Antibody variants against 5-hydroxyisourate hydrolase

The target is 5-hydroxyisourate hydrolase from Halalkalibacterium halodurans, an enzyme of uric acid breakdown. The site spans several strands, their neighboring loops and the edge of a helix, and the binder is an antibody Fv. All structures and binding effects here are predicted by computation, and none has been measured.

Target sequence: MSGKVTTHVLDTSCGKPAAGVVVELWRIVEGGESELLTKAVTNQDGRLDKPLLTENKMARGVYELRFQVGDYFLRNGFVNQAYPFLHVIPVRFGLEDVNEHYHVPLLVAPGGYSTYRGS

Starting design: VH: QVQLVQSGAEVKKPGASVKVSCKASGYNFELSFTNWVRQAPGQGLEWMGDILPVGGKTQYDKKFQGRVTMTRDTSISTAYMELSRLRSDDTAVYYCAREETSDDGDGYFDVWGQGTTVTVSS VL: DIQMTQSPSFLSASVGDRVTITCRASQGINKALAWYQQKPEKAPKRLIYAASKLESGVPSRFSGSGSGTEFTLTISSLQPEDFATYYCQQAFTASTTFGQGTKLEIK

Here is the predicted structure of the unmutated complex.
């Protein structure tokens, strides 16, 4: 089983996949600094066309997904504030076994979100 | 089918700005990162930054932060790179490149524009 | 930033020779490395990605190997059209970097 990092974004305010959400994956290094590893955007199914990380880039460490949901809500007209309540949602997680699949979905609405490790 | 076509050569004076265009065809421009890479005469490749057309999110290499602006017009599938306060050492060929969309290919550049020569001279 | 150092900077070889170009990363990058060929006045062309995966349409005489910090590009039997400059690229971080290049001259 080759290791990978994936996500799925669902817009719970309308019950549909969240298409066009920019997702960044950062690695957290010593000293609290972070480095951007990769960027992607969700497709019409709210998924990525390819994993954020695949076997050739998997490494143990602390990672952080950053979901750019504020721009998504503004662009789709779900909010009209200059500063949406949720703008960027960070999800920090540990990657221990480079051979495992880390699926980290996001359920999101303008006023709240949930995340978990999926299967 | 996948193609990046860049604007023509530019000659500029020090202190001016230059804006290079990169028109994409044959793929989903909005959902693919466009990268900019330059090459000074006789020198190697130097990454400048990228843009994701949906949302207009950019990342710039620290060397160019404050002088480079990357934008796009999704209606015509065109990315732009503008470099301000030009110096003679900005003389280079400027390339746009598509970041690959295959499973193992993210972060690598599979399609390149033909290059745009920018000459900065007094 | 992850620094990429290529060696040699210049290489002169005869048609039919086996040539090897190396690239060293300043930190571990797993297999997140690509090789590009650039001919004079042309855009770079990707030869290899993910350290060892050959791009479609690239002759099988080109191969890549390595992981971690040390990588090689090998041309098993040099042809006249292989005159070019070769660059490695790390794609482990989004702030990608290239090696300084290796100019290959054919005798």
């Amino acid at each position: 089983m080759s290791g990978k990092v994936t996500t799925h974004v669902l817009d719970t305010s309308c019950g549909k996949p969240a298409a066009g959400v920019v997702v960044e994956l950062w690695r957290i290094v010593e000293g609290g600094e972070s480095e951007l590893l990769t960027k992607a955007v969700t497709n019409q199914d709210g998924r990525l066309d390819k994993p954020l990380l695949t076997e050739n880039k998997m490494a143990r460490g602390v990672y952080e997904l950053r979901f750019q949901v504020g721009d998504y809500f503004l662009r789709n007209g779900f909010v009209n504030q200059a500063y949406p309540f949720l703008h960027v949602i960070p999800v920090r997680f540990g990657l221990e076994d480079v051979n495992e699949h880390y699926h980290v979905p996001l359920l999101v609405a303008p006023g709240g979100y949930s995340t978990y490790r999926g299967s | 089918q996948v193609q990046l076509v860049q604007s023509g050569a530019e000659v500029k004076k020090p202190g001016a700005s230059v804006k290079v265009s990169c028109k994409a065809s044959g793929y989903n421009f909005e959902l693919s990162f466009t990268n900019w890479v330059r090459q000074a005469p006789g020198q190697g490749l130097e990454w400048m930054g990228d843009i994701l057309p949906v949302g207009g999110k950019t990342q710039y290499d620290k060397k160019f932060q404050g002088r480079v602006t990357m934008t796009r017009d999704t209606s015509i599938s065109t990315a732009y790179m503008e470099l301000s306060r030009l110096r003679s050492d900005d003389t280079a060929v400027y390339y746009c490149a598509r970041e690959e969309t295959s499973d193992d290919g993210d972060g690598y550049f599979d399609v390149w524009g033909q290059g745009t020569t920018v000459t900065v001279s007094s | 930033d992850i620094q990429m150092t290529q060696s040699p900077s210049f290489l002169s070889a005869s048609v039919g020779d086996r040539v090897t170009i190396t690239c060293r990363a300043s930190q571990g990058i797993n297999k997140a490395l690509a090789w590009y060929q650039q001919k004079p006045e042309k855009a770079p062309k990707r030869l290899i990605y993910a350290a060892s995966k050959l791009e479609s349409g690239v002759p099988s005489r080109f191969s890549g190997s390595g992981s971690g910090t040390e990588f090689t590009l090998t041309i098993s039997s040099l042809q006249p059209e292989d005159f070019a400059t070769y660059y490695c690229q790390q794609a482990f971080t989004a702030s990608t970097t290239f090696g300084q290049g290796t100019k290959l001259e054919i005798k």

Residues are numbered sequentially along each chain, not by an antibody scheme. Each trial edits the template, meaning the best design so far, and is compared with it.

Trial 1. Heavy-chain Thr101, in CDR-H3, only grazes target Lys50. What does the larger, aromatic side chain of T101Y do?

Result: The calculation has no clear preference, and the template stays. Tyr101 lies against target Asp49 and Lys50 and hydrogen-bonds to the Asp49 backbone. Losses elsewhere, including the salt bridge from heavy-chain Asp50 to target Lys39, may cancel these gains.

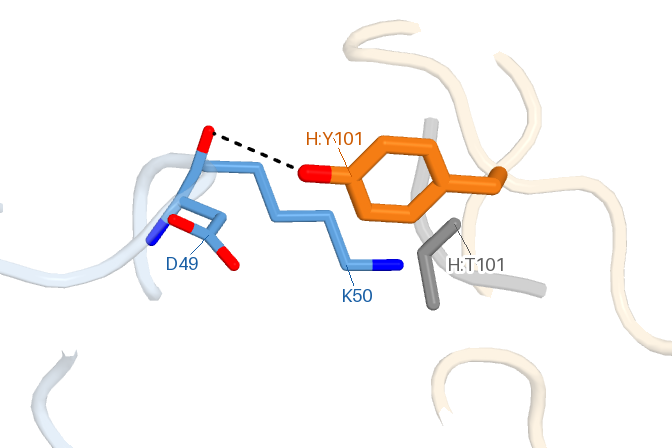
Heavy-chain T101Y beside target Asp49 and Lys50, with the old side chain gray, the new one orange and target residues blue. Dashes in these pictures mark polar contacts in a single prediction; some don't hold up in repeat predictions, and the text doesn't count them.

Trial 2. Heavy-chain Lys57, in CDR-H2, forms a salt bridge with target Asp71. How does K57R, which keeps the charge, fare?

Result: Predicted binding is about the same, so lysine stays. Arg57 pairs with target Glu24 instead, and one salt bridge seems to be worth about as much as the other.

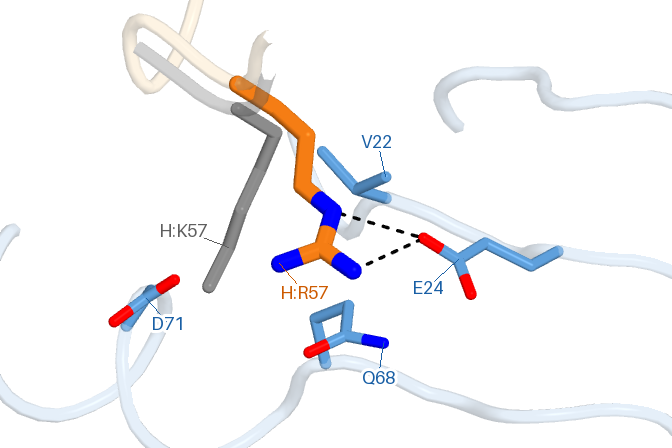
Heavy-chain K57R with target Val22, Glu24, Gln68 and Asp71.

Trial 3. Heavy-chain Val54, in CDR-H2, rests against target Val41 and Arg75. Does the extra carbon of V54I matter?

Result: The variant is predicted to bind better and becomes the template. Ile54 touches target Arg75 but no longer Val41, while heavy-chain Gln59 gains a hydrogen bond to target Lys39. The larger side chain may seat the loop differently, though its own contacts do not explain the gain.

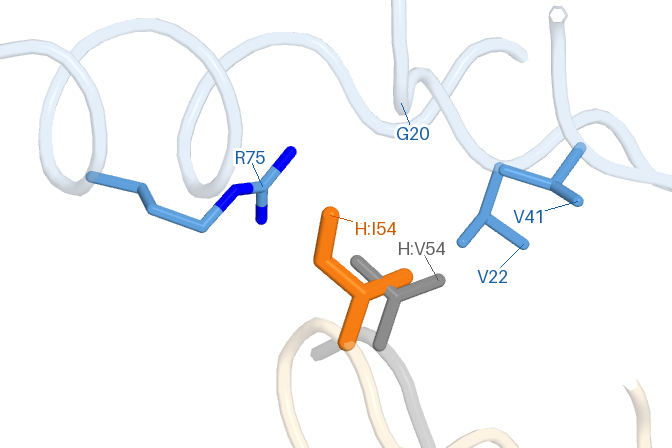
Heavy-chain V54I with target Gly20, Val22, Val41 and Arg75.

Trial 4. Light-chain Lys31, in CDR-L1, lies against target Asn56, and their backbones share a hydrogen bond. What happens when K31G removes the side chain?

Result: The edit is predicted to be harmless, but brings no gain and is not kept. Gly31 retains the backbone bond, although light-chain Asn30 loses one to target Glu55. The lysine side chain appears to contribute little.

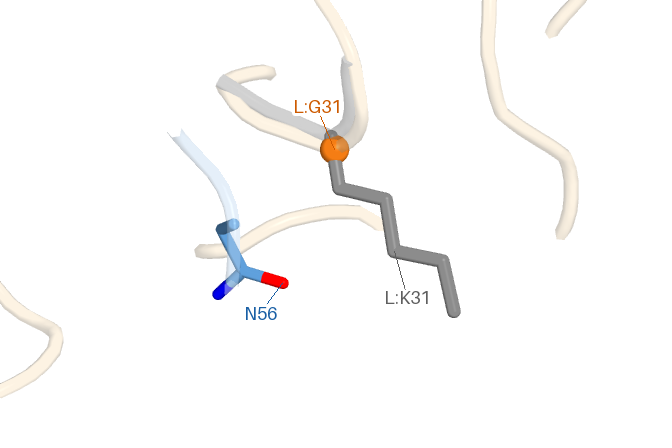
Light-chain K31G with target Asn56.

Trial 5. In the current template, heavy-chain Lys57 only brushes target Glu24 and Gln68. How does the uncharged side chain of K57M compare?

Result: The model rates the two about equally, and lysine remains. Met57 nestles against target Val22, Lys39 and Val41, but heavy-chain Leu31 and Leu52 lose contacts with those valines, and heavy-chain Asp50 loses its salt bridge. This looks like an even trade.

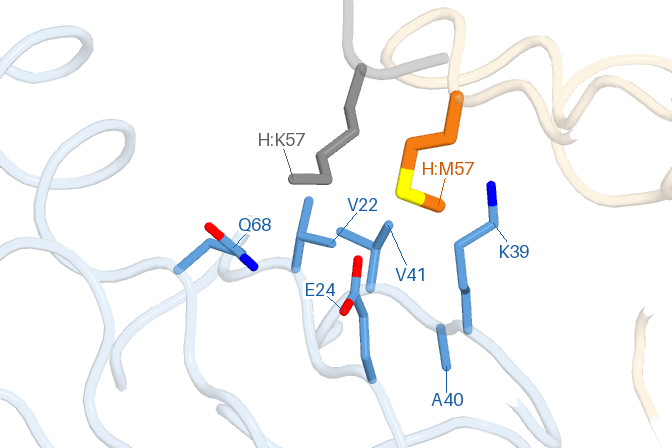
Heavy-chain K57M with target Val22, Glu24, Lys39, Val41 and Gln68.

Trial 6. Heavy-chain Leu31, in CDR-H1, contacts target Val41. What follows when L31R puts a long, charged side chain there?

Result: There is a slight predicted gain, and the edit is carried forward. Arg31 still touches target Val41, reaches Asn43 and hydrogen-bonds to the backbones of Val41 and Thr42. Its stem probably stands in for leucine while its tip adds polar contacts. Heavy-chain Gln59 loses its bond to target Lys39.

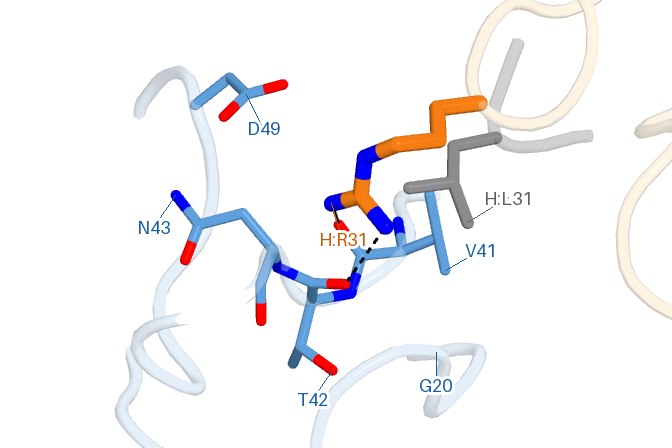
Heavy-chain L31R with target Val41, Thr42, Asn43 and Asp49.

Trial 7. Heavy-chain Phe33, in CDR-H1, leans on target Lys39. What is the effect of F33N, which exchanges the ring for a small amide?

Result: The calculation favors the edit, which joins the template. Asn33 keeps the contact and hydrogen-bonds to both the backbone and side chain of target Lys39. Heavy-chain Leu52 and Lys57 also close in on that lysine. The amide likely supplies polar partners that the ring cannot, while leaving its neighbors more room.

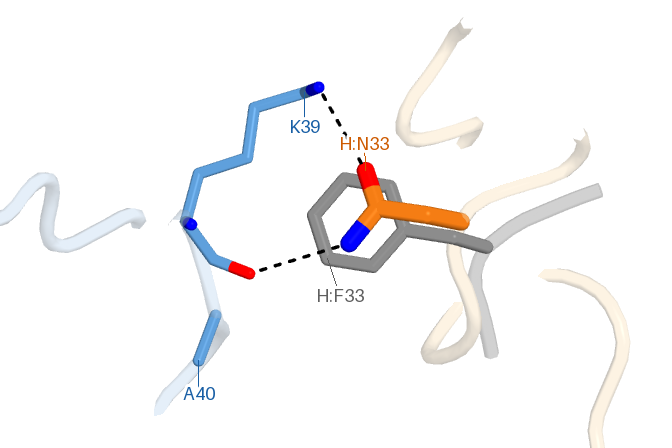
Heavy-chain F33N with target Lys39 and Ala40.

Trial 8. Heavy-chain Glu100, in CDR-H3, hydrogen-bonds through its backbone to target Lys50. What comes of making it nonpolar with E100L?

Result: Predicted binding hardly changes, and the template stands. Leu100 has no lasting target contact, but heavy-chain Thr101 now meets target Lys50, which may compensate. The acidic side chain seems dispensable.

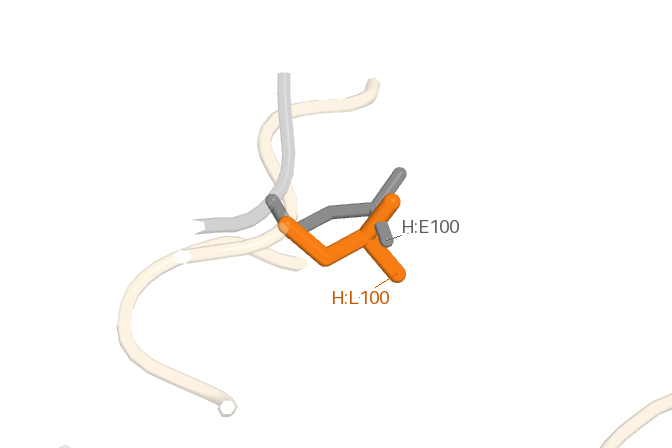
Heavy-chain E100L, with no target residue close enough to be drawn.

Trial 9. Heavy-chain Ser102, in CDR-H3, makes only glancing contact with target Lys50. Does the longer, neutral side chain of S102Q change anything?

Result: The edit is neither favored nor disfavored by the calculation, so serine stays. Gln102 scarcely reaches target Lys50 either, and the contacts gained and lost elsewhere appear to balance.

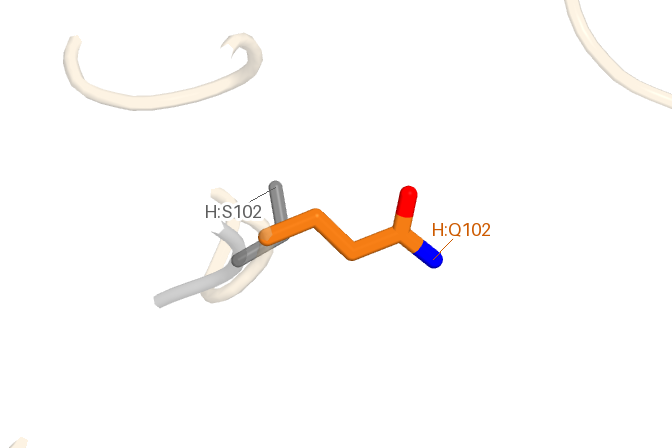
Heavy-chain S102Q, with no target residue near enough to be shown.

Trial 10. Heavy-chain Asp50, in CDR-H2, forms a salt bridge with target Lys39. How does D50Q, a change from acid to amide, fare?

Result: This variant is predicted to bind worse and is set aside. Gln50 still hydrogen-bonds to target Lys39, but the charge pairing is gone, and heavy-chain Asn33 loses its packing against that lysine and its bond to the lysine's backbone. The short acid probably both attracts the lysine and helps organize the surrounding contacts.

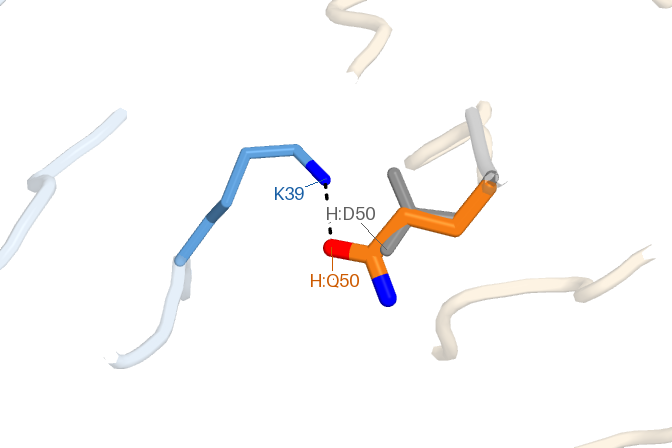
Heavy-chain D50Q with target Lys39.

Trial 11. Heavy-chain Arg31 now has a salt bridge to target Asp49, besides its contacts with Val41, Thr42 and Asn43. What does restoring leucine with R31L do in this template?

Result: The reversal is predicted to be harmful, and arginine stays. Leu31 touches only target Val41. Together with trial 6, this suggests that the position rewards polar reach beyond simple nonpolar contact.

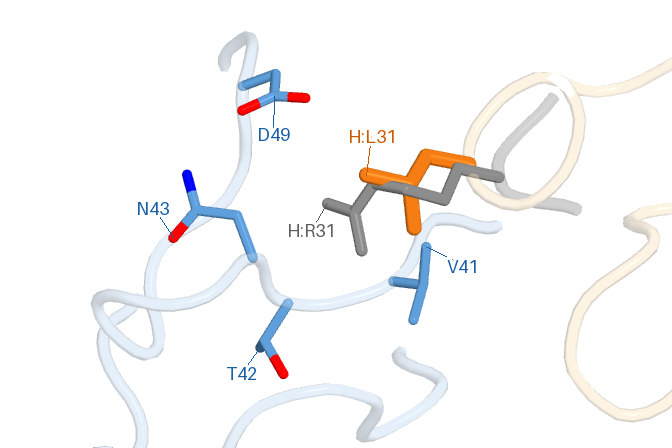
Heavy-chain R31L with target Val41, Thr42, Asn43 and Asp49.

Trial 12. Heavy-chain Ser102 still just skims target Lys50. What happens when S102D places an acid there?

Result: By the model, the variant is far less likely to bind, and it is dropped. No reliable arrangement of the complex emerges, so contacts cannot explain the loss. Since glutamine is tolerated, the cause may be the added charge in a loop already rich in acids, or an effect of aspartate on the loop's shape.

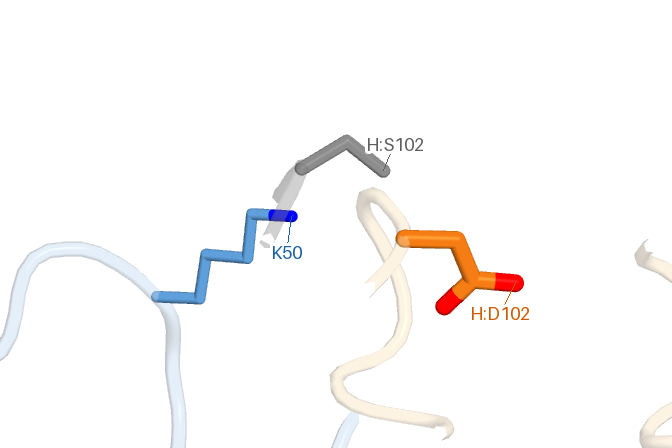
Heavy-chain S102D with target Lys50.

Trial 13. Light-chain Thr93, in CDR-L3, lightly touches target Glu35, Leu36 and Leu37. What does the bulky ring of T93W bring?

Result: There is no clear predicted gain or loss, and threonine is retained. Trp93 spreads over target Arg27, Glu35 and Leu37, but heavy-chain Arg31 loses several contacts, including its salt bridge. Packing at one end of the interface may come at the expense of the other.

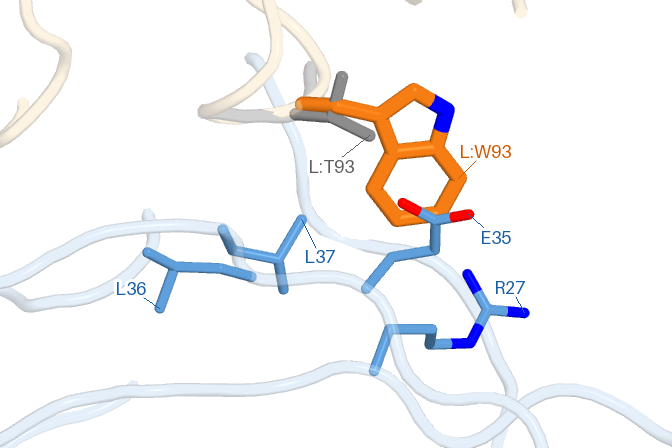
Light-chain T93W with target Arg27, Glu35, Leu36 and Leu37.

Trial 14. Heavy-chain Asp106, in CDR-H3, hydrogen-bonds to target Thr38, touches target Lys50, and holds target Lys57 through a salt bridge and a backbone hydrogen bond. How does the neutral side chain of D106T compare?

Result: The edit is predicted to be helpful and is kept. Thr106 retains only the backbone bond, so its own contacts do not explain the gain. Heavy-chain Glu99 now pairs with target Lys50, heavy-chain Asp104 bonds to target Thr54, and heavy-chain Leu52 meets target Val41, although heavy-chain Arg31 loses its bonds to the target backbone. Removing this acid may let its neighbors settle into better positions.

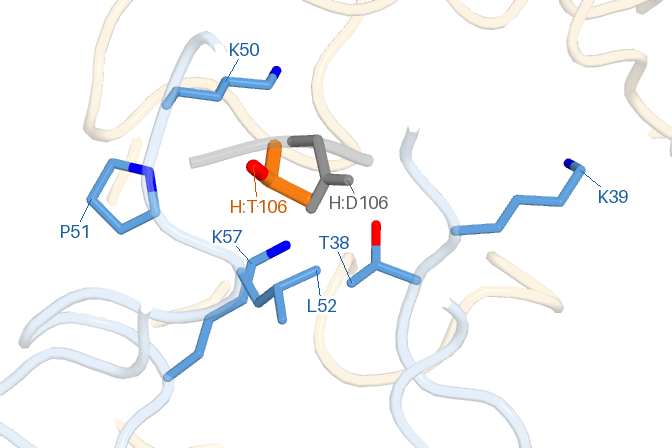
Heavy-chain D106T with target Thr38, Lys39, Lys50 and Lys57.

The best design overall carries heavy-chain L31R/F33N/V54I/D106T with an unchanged light chain. It is predicted to bind far better than the start, and its interface is modelled with confidence.

Final design: VH: QVQLVQSGAEVKKPGASVKVSCKASGYNFERSNTNWVRQAPGQGLEWMGDILPIGGKTQYDKKFQGRVTMTRDTSISTAYMELSRLRSDDTAVYYCAREETSDDGTGYFDVWGQGTTVTVSS VL: DIQMTQSPSFLSASVGDRVTITCRASQGINKALAWYQQKPEKAPKRLIYAASKLESGVPSRFSGSGSGTEFTLTISSLQPEDFATYYCQQAFTASTTFGQGTKLEIK

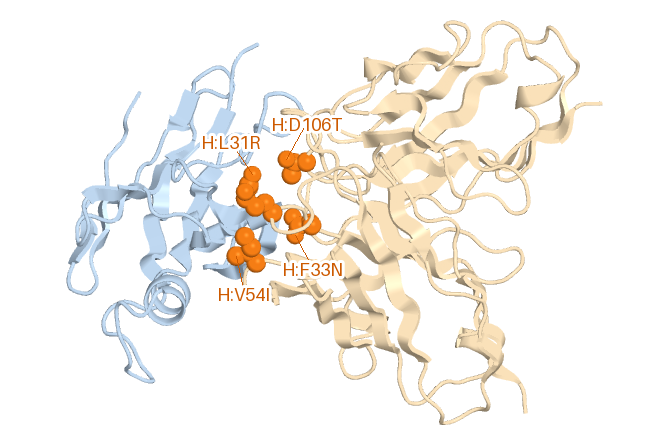
The final complex, with the target pale blue, the binder pale orange and the side chains that differ from the start as orange spheres.

What the predictions favor around target Lys39 is a pair of short polar side chains: an acid at heavy-chain 50 and a small amide at heavy-chain 33. Nearby, they prefer arginine at heavy-chain 31, reaching target Asn43 and Asp49, and isoleucine at heavy-chain 54, which joins heavy-chain Leu52 against target Val41. Target Leu36, Leu37, Asn56 and Lys57 are held largely through backbone hydrogen bonds involving light-chain 30 to 32, 91 and 94 and heavy-chain 106, where neutral threonine is preferred to aspartate.

The predictions argue against glutamine at heavy-chain 50, leucine at heavy-chain 31 and, most strongly, aspartate at heavy-chain 102. Large rings at heavy-chain 101 or light-chain 93, and methionine at heavy-chain 57, add local contacts without a predicted gain, so a new contact is best weighed against what the rest of the interface gives up.